The target is a toxin from Microbacteriaceae, or possibly one domain of it: MRTRWTDSADKHGIDHADTLHAIAHRRAFIAAYDPARVEGKPPADLFVGPTVDGTQMLEVLVHRYIPDAVEIFHVMELRSSTIERARKIIEQRRKEQE

The starting binder is an antibody Fv, numbered sequentially along each chain: VH: QVQLQQSGAELVRPGTSVKMSCKAAGYNFNKYSTGWIKQRPGHGLEWIGDIFQGLGYTNYNEKFKVKATLTADTSSVTAYMQLSSLTSEDSAIYYCTRESSKGFDYWGQGTLVTVSA VL: DIVMTQSPSSLAMSVGQKVTLSCKSSQSLFFYHTKINFLAWYQQKPGQSPKMLVYFASNRESGVPDRFIGSGSGTDFTLTISSVQAEDLADYFCQQDFGDPSTFGAGTKLELK

Predicted structure:
Amino acid sequence: MRTRWTDSADKHGIDHADTLHAIAHRRAFIAAYDPARVEGKPPADLFVGPTVDGTQMLEVLVHRYIPDAVEIFHVMELRSSTIERARKIIEQRRKEQE
Amino acid sequence: QVQLQQSGAELVRPGTSVKMSCKAAGYNFNKYSTGWIKQRPGHGLEWIGDIFQGLGYTNYNEKFKVKATLTADTSSVTAYMQLSSLTSEDSAIYYCTRESSKGFDYWGQGTLVTVSA
Amino acid sequence: DIVMTQSPSSLAMSVGQKVTLSCKSSQSLFFYHTKINFLAWYQQKPGQSPKMLVYFASNRESGVPDRFIGSGSGTDFTLTISSVQAEDLADYFCQQDFGDPSTFGAGTKLELK
């Protein structure tokens, strides 16, 4: 897997190692969390997972490109707004599978 | 202090369902996952699944995906597991755990389930 | 699934002796990006819930005596009790959190002579 980091991924000062740990040991994953708004980019996927020492829960937004590239463009401590939006998406998808 | 208090022992008949609880205290419930572990003599410890209760997001061991249903109620600070279509193979002690980046750092006292005709 | 193999299945020791418990995984538990091995050790005393002793292969959990020493990397891990005490009578389990699902070894029962 090839990983790219945009300038926006570094905006909140989260170490790349903590970001990769959060992805690998995620507590939640929401594919297509944000729809594709820019031609040529896939939908944004959300990972929610802890830092290495477990002191922070992170939200991580990525674009996944076939076959094996990942562009990480947003990483910060998990916000209440992200929790609320993610919860709604999870619940709506659960209902659609009934 | 971190505490996980599980509901009491269950004696149930085959083919029924049981729902057990795990009440948490002493930590931010919504920032951790609650894991569930099965223990039987001769079968060791088996991870059933977990729930990240802040999001209601569940992950299941495929072996248990049909058997177990994990839920949580953030207002009562309680995680739940329901076991369906019970058989003698489901007789075990079931633990809830707090999952952290380290692993399963705190454990409830266990709920004994006995499935008997 | 990642298979965790513990040895021996049981052993009996005298107080003060050194014991070494083995745990081997069917796949490497080493995460290249963080240099962490996702292996933990748990102690379960009779009639009690498991308790974490060691995380990330070698980090002792808070409140765990210094005699408990985790080591190893990749596929081969050990838990050493440098001087066994009477209260160390328990089952010991290793657990991996590298793969999905998380899995445990079958355990090692430690008995005191």

The site on the toxin includes two helical patches, Ala17 to Ala24 and Ile83 to Ile90. It also takes in strand residues Arg27, Ala28, Phe29, Val48, Pro50 and Met57, and loop residues His25, Thr51 to Gly54, and Leu78. All structures and binding outcomes here are predictions drawn from a modeled interface, not measurements. Each trial is compared with the parent sequence, the best design up to that point. Binder residues are marked VH or VL.

Problem: Is the binder predicted to bind the target better with phenylalanine in place of VH Leu55?

Solution: No, worse. This CDR-H2 leucine packs against the toxin's helical Ile83 and Ala86, whereas the phenylalanine cannot be placed with confidence. Both are hydrophobic, so the difficulty may be fitting a rigid ring where a branched side chain sits.

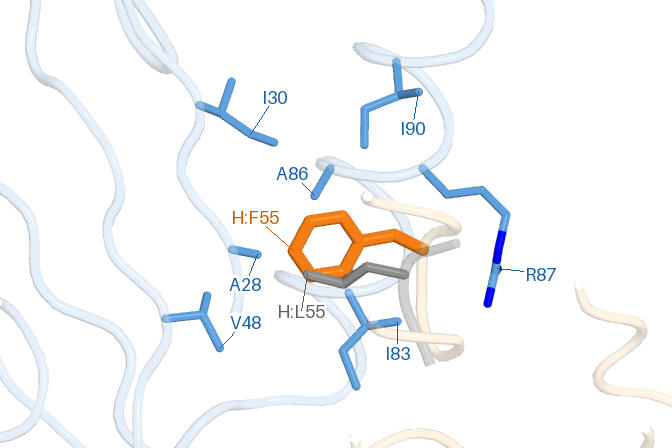
Phenylalanine (orange) replaces VH Leu55 (gray), with toxin residues in blue, including Ile83 and Ala86. Only one of the repeated predictions is pictured each time, with dashes for its possible hydrogen bonds; the description keeps to bonds found in a majority of the models.

Problem: Should we expect leucine in place of VH Lys31 to be a downgrade from the parent sequence?

Solution: No, an upgrade. In CDR-H1, the lysine forms a salt bridge with the toxin's Glu77, while leucine only grazes Met57 and Leu78. A nonpolar side chain may suit those neighbors, and exposed salt bridges often add little, but such light contact does not fully explain the gain. Leucine is carried forward.

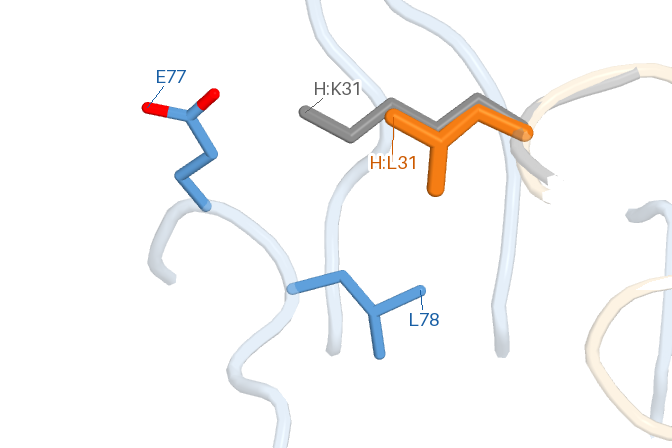
Leucine replaces VH Lys31, shown with toxin Glu77 and Leu78.

Problem: Would leucine in place of VL Phe38, with asparagine in place of VL Asp97, help or hurt the predicted interaction?

Solution: Hurt. The CDR-L1 phenylalanine packs against the toxin's His21 and His25, but leucine keeps only His25. In CDR-L3, a backbone hydrogen bond to His25 fades to a faint contact. VL Thr34 picks up packing on His21, apparently too little to compensate. Either replacement could be responsible.

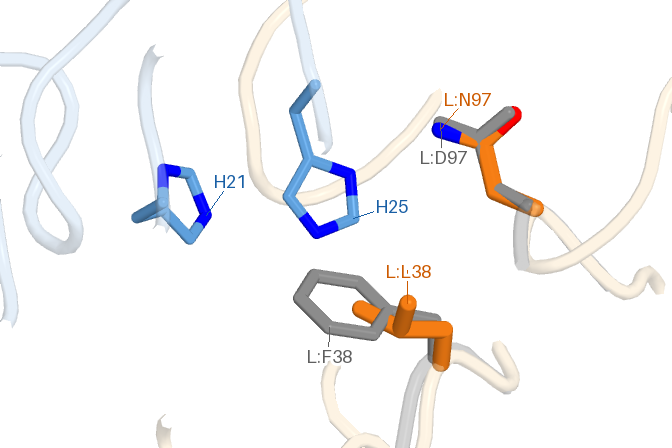
Leucine replaces VL Phe38 and asparagine replaces VL Asp97, shown with toxin His21 and His25.

Problem: Do glycine in place of VH Ser33 and phenylalanine in place of VH Leu55 leave the target bound more firmly in the model?

Solution: No, far less firmly. The CDR-H1 serine only brushes the toxin's Arg27, the leucine rests on Ile83 and Ala86, and neither new residue has a reliable position. Phenylalanine was already unfavorable in an earlier parent sequence. Glycine may add to the damage by loosening its loop, but it is not tested alone.

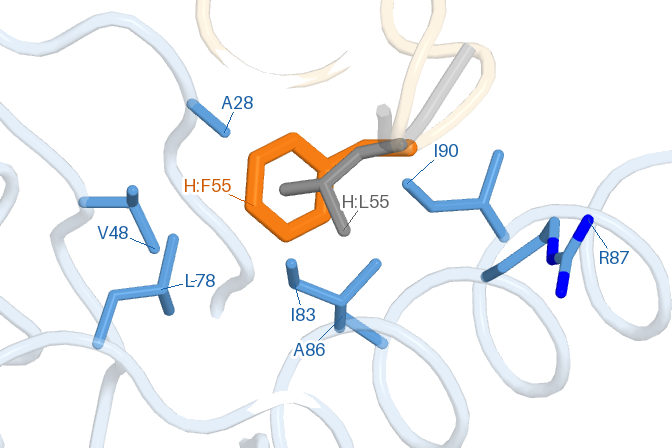
Phenylalanine replaces VH Leu55, shown with toxin residues including Ile83, Ala86 and Arg87.

Problem: Is binding predicted to be better with tryptophan in place of VH Tyr57?

Solution: No, far worse. This CDR-H2 tyrosine packs against the toxin's Ala28, Phe29 and Ile90 and hydrogen-bonds to the backbone of Phe29. Tryptophan keeps the packing but loses the bond, which suggests that aromatic bulk needs a well-placed polar group here.

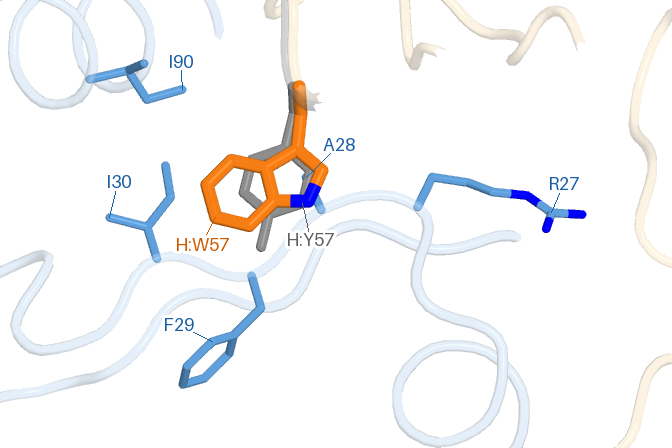
Tryptophan replaces VH Tyr57, shown with toxin residues including Ala28, Phe29 and Ile90.

Problem: Should aspartate in place of both VH Gly56 and VL Phe31 count as a predicted downgrade?

Solution: Yes, a large one. In CDR-H2, aspartate trades a faint contact with the toxin's Ile90 for a salt bridge and backbone hydrogen bond to Arg94. In CDR-L1, however, the ring's packing on Leu20 and Ala24 disappears. VL Thr34 shifts from Ala17 to His21, and VL Asp97 loses its bond to His25. The lost hydrophobic contact plausibly outweighs the new charge pair, though the replacements are not separated.

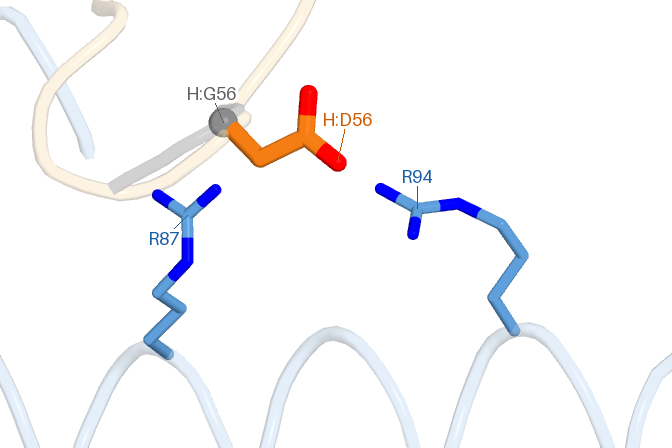
Aspartate replaces VH Gly56, shown with toxin Arg87 and Arg94.

Problem: Would arginine in place of VH Tyr57 be expected to help or hurt the interaction?

Solution: Hurt, and badly. The tyrosine's packing and its bond to the toxin's Phe29 give way to an uncertain arrangement. Arginine can donate hydrogen bonds, but a flexible, charged side chain is probably a poor match for nonpolar Ala28, Phe29 and Ile90.

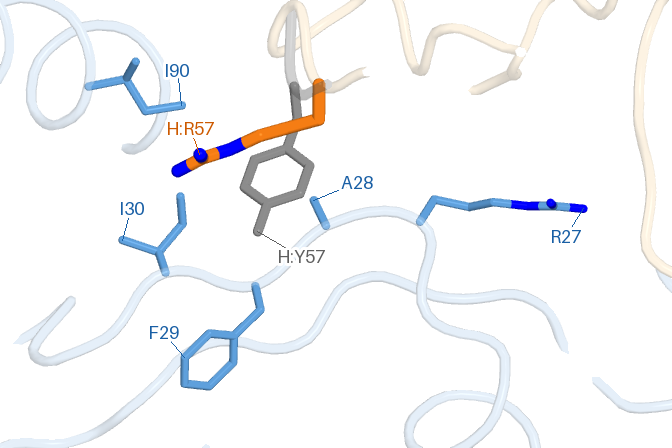
Arginine replaces VH Tyr57, shown with toxin residues including Arg27, Phe29 and Ile90.

Problem: Does aspartate in place of VH Glu99 leave the target bound more firmly, by prediction?

Solution: No, about as firmly. Both acids form a salt bridge from CDR-H3 to the toxin's Arg27, and aspartate adds a backbone hydrogen bond to it. Shortening the side chain preserves the basic chemistry, and the extra bond brings no evident gain. Glutamate stays.

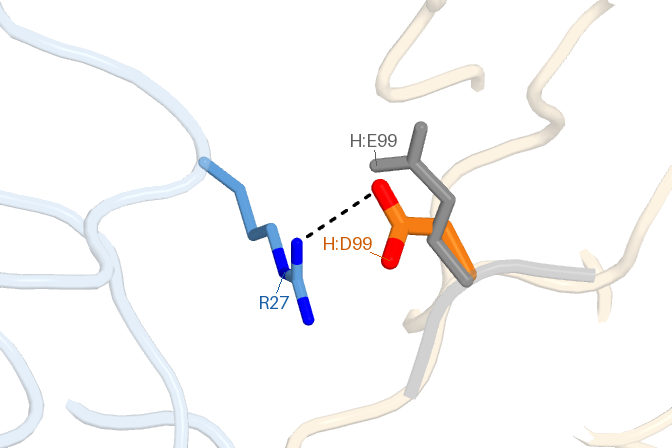
Aspartate replaces VH Glu99, shown with toxin Arg27.

Problem: Does the modeled binder do better with phenylalanine in place of VH Tyr57?

Solution: No, far worse. Only the hydroxyl is removed, yet the model no longer settles on a pose. Together with the tryptophan result, this suggests that the hydrogen bond to the toxin's Phe29 backbone helps anchor the ring.

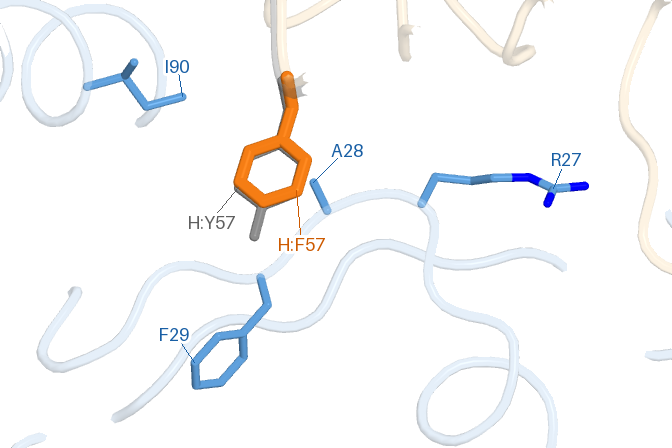
Phenylalanine replaces VH Tyr57, shown with toxin Arg27, Ala28, Phe29 and Ile90.

Problem: Should we expect tyrosine in place of VL Phe38 to be a downgrade?

Solution: No, an upgrade. The ring still packs against the toxin's His21 and His25, and the residue now hydrogen-bonds to His21, which VL Thr34 also packs against. Histidine is both aromatic and polar, so a ring bearing a hydroxyl plausibly suits it on both counts. Tyrosine joins the parent sequence.

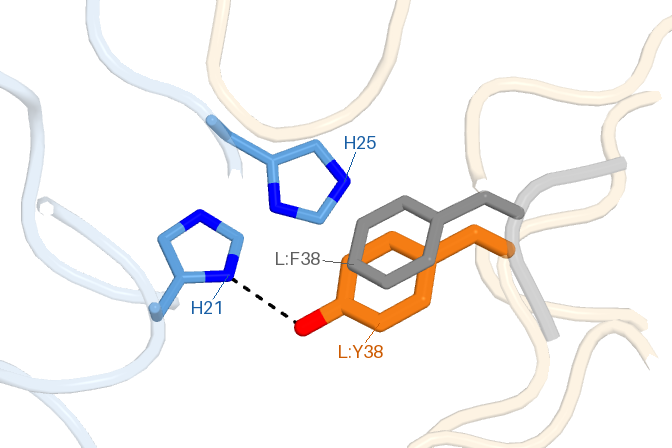
Tyrosine replaces VL Phe38, shown with toxin His21 and His25.

Problem: Would aspartate in place of VL Tyr38 help or hurt predicted binding?

Solution: Hurt. Aspartate packs against the toxin's His25 and hydrogen-bonds to it, but gives up both the packing and the bond with His21. Like the earlier leucine, it seems too short to span the two histidines.

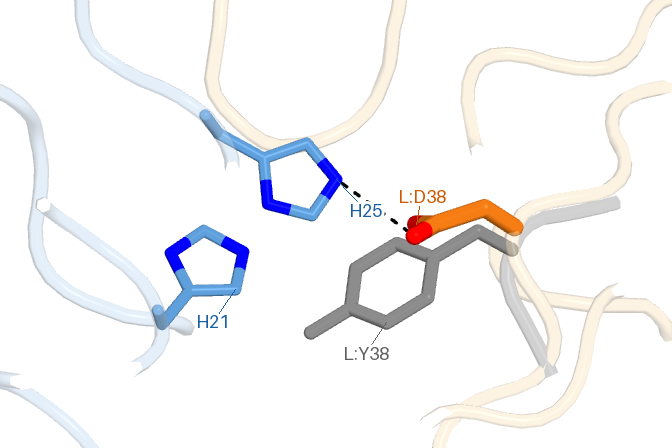
Aspartate replaces VL Tyr38, shown with toxin His21 and His25.

Problem: Is methionine in place of VH Tyr57 expected to leave the target bound more firmly?

Solution: No, far less firmly, and its placement is uncertain. Methionine is hydrophobic, but it has neither a flat ring to lay against the toxin's Ala28, Phe29 and Ile90 nor a hydroxyl for the Phe29 backbone. Nonpolar character alone appears insufficient.

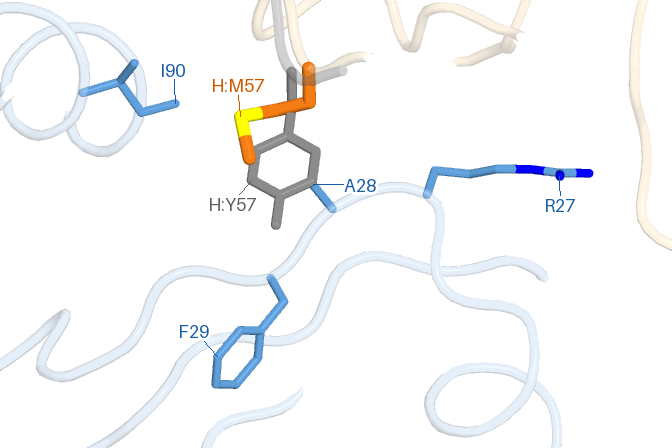
Methionine replaces VH Tyr57, shown with toxin Arg27, Ala28, Phe29 and Ile90.

Problem: Is binding predicted to be better with aspartate in place of VH Tyr57 and tyrosine in place of VL Asp97?

Solution: No, far worse. The new aspartate keeps contact with the toxin's Ala28 and a bond to the Phe29 backbone, but loses the packing on Phe29 and Ile90. VH Asn59 also loses its bond to the Arg27 backbone. VL Tyr97 retains the backbone bond to His25, so the VH change is the likelier cause, although this pairing cannot prove it.

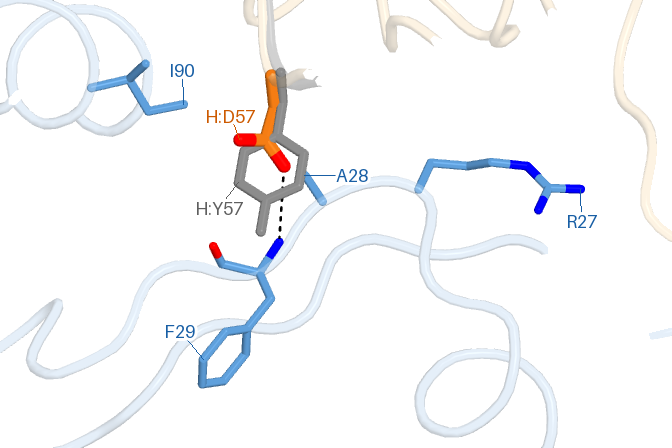
Aspartate replaces VH Tyr57, shown with toxin Arg27, Ala28, Phe29 and Ile90.

Problem: Should alanine in place of VH Gly54, with arginine in place of VH Glu99, count as a predicted downgrade?

Solution: No, an upgrade. In CDR-H2, alanine keeps glycine's backbone hydrogen bond to the toxin's Arg87. The glutamate only skims Arg27 in this parent sequence, whereas arginine packs against it despite their like charges. Arginines can stack their flat guanidinium groups, which may offset the repulsion. This trial cannot divide the credit, and both replacements are carried forward.

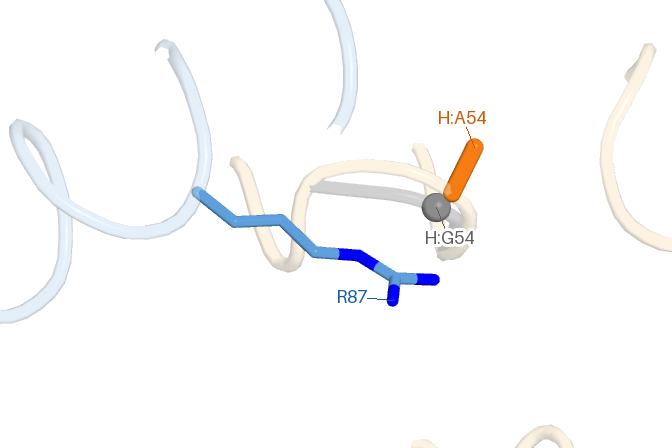
Alanine replaces VH Gly54, shown with toxin Arg87.

Problem: Would aspartate in place of VH Arg99 be expected to help or hurt?

Solution: Hurt. Aspartate makes a salt bridge and a backbone hydrogen bond with the toxin's Arg27, but the arginine's packing is gone. VH Ala54 is unchanged, so the preference belongs to position 99. Since the two acids performed alike earlier, close packing may matter more here than opposite charge.

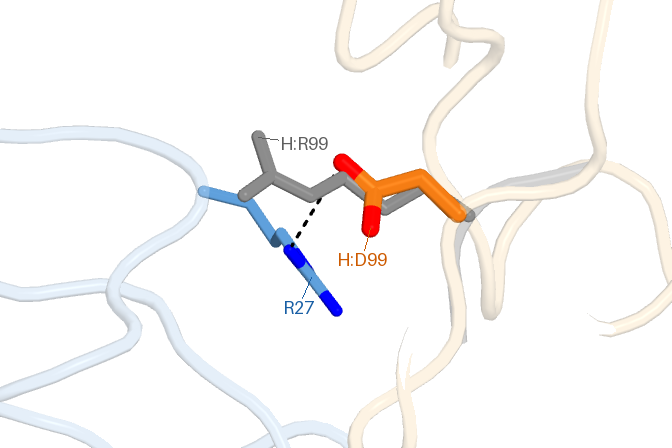
Aspartate replaces VH Arg99, shown with toxin Arg27.

Problem: Does glutamine in place of VL Thr34 leave the target bound more firmly in the model?

Solution: No, less firmly. This CDR-L1 threonine packs against the toxin's His21 and Val52. Glutamine keeps His21 but exchanges Val52 for Leu20. The compact, branched threonine may fit between helix and loop better than a long polar side chain does.

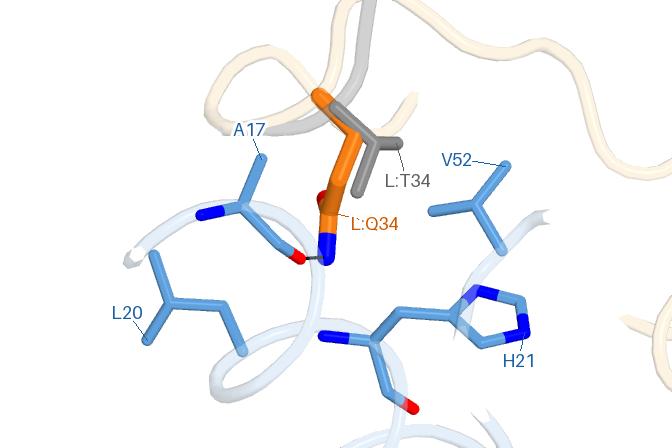
Glutamine replaces VL Thr34, shown with toxin Ala17, Leu20, His21 and Val52.

Problem: Is binding predicted to be better with tyrosine in place of VL Phe30 and serine in place of VL Asp97?

Solution: No, about the same. Neither ring at this CDR-L1 position makes lasting contact with the toxin, and serine preserves the backbone hydrogen bond to His25. That bond evidently does not require an acidic side chain. The parent sequence stands.

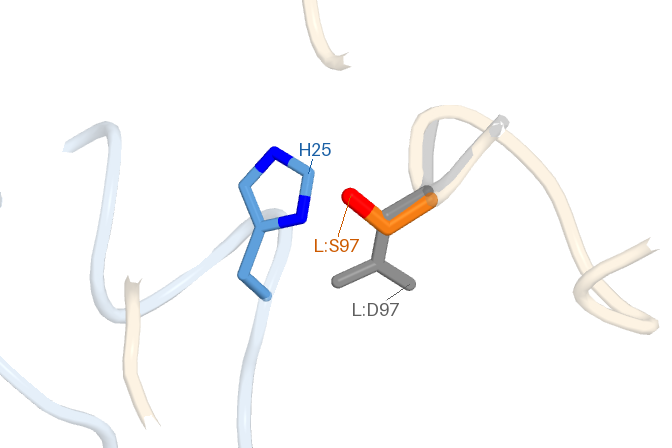
Serine replaces VL Asp97, shown with toxin His25.

The best design carries VH Leu31, Ala54 and Arg99 together with VL Tyr38. It is predicted to bind far better than the starting antibody, and its interface is modeled with confidence: VH: QVQLQQSGAELVRPGTSVKMSCKAAGYNFNLYSTGWIKQRPGHGLEWIGDIFQALGYTNYNEKFKVKATLTADTSSVTAYMQLSSLTSEDSAIYYCTRRSSKGFDYWGQGTLVTVSA VL: DIVMTQSPSSLAMSVGQKVTLSCKSSQSLFFYHTKINYLAWYQQKPGQSPKMLVYFASNRESGVPDRFIGSGSGTDFTLTISSVQAEDLADYFCQQDFGDPSTFGAGTKLELK

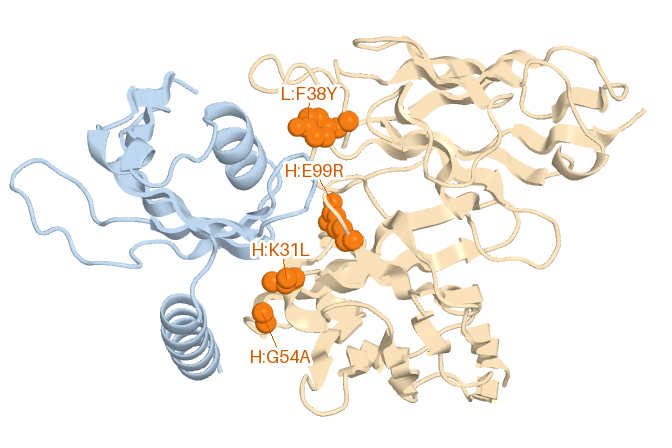
The final complex has the toxin in pale blue, the binder in pale orange, and side chains that differ from the start as orange spheres.

What, then, does this target want? The predictions favor tyrosine at VH 57 most clearly, with a ring for the toxin's Ala28, Phe29 and Ile90 and a hydroxyl for the Phe29 backbone. Beside it, they favor leucine at VH 55 against Ile83 and Ala86. They also prefer leucine to lysine at VH 31, and arginine to an acid at VH 99, packed against Arg27.

In VL, the predictions favor tyrosine at 38, spanning the toxin's His21 and His25, and threonine at 34, touching His21 and Val52. VL Phe31, against Ala24, looks worth keeping, though it is only replaced as part of a pair. VL 30 and 97 appear to tolerate some change.

Several contacts persist without being tested alone. VH Phe52 packs on the toxin's Arg27, Val48, Met57 and Leu78, and VH Ala54 bonds to Arg87. VH Asn59 and Ser100 bond to Arg27, while VH Ser101 engages Pro50, Val52 and Gly54. VL His33 rests on Leu20, and VL Ile36 and Phe56 on Val52.

The predictions advise against replacing VH Tyr57, putting phenylalanine at VH 55, shortening VL 38, or lengthening VL 34 to glutamine. They also caution against adding a salt bridge at the expense of close packing.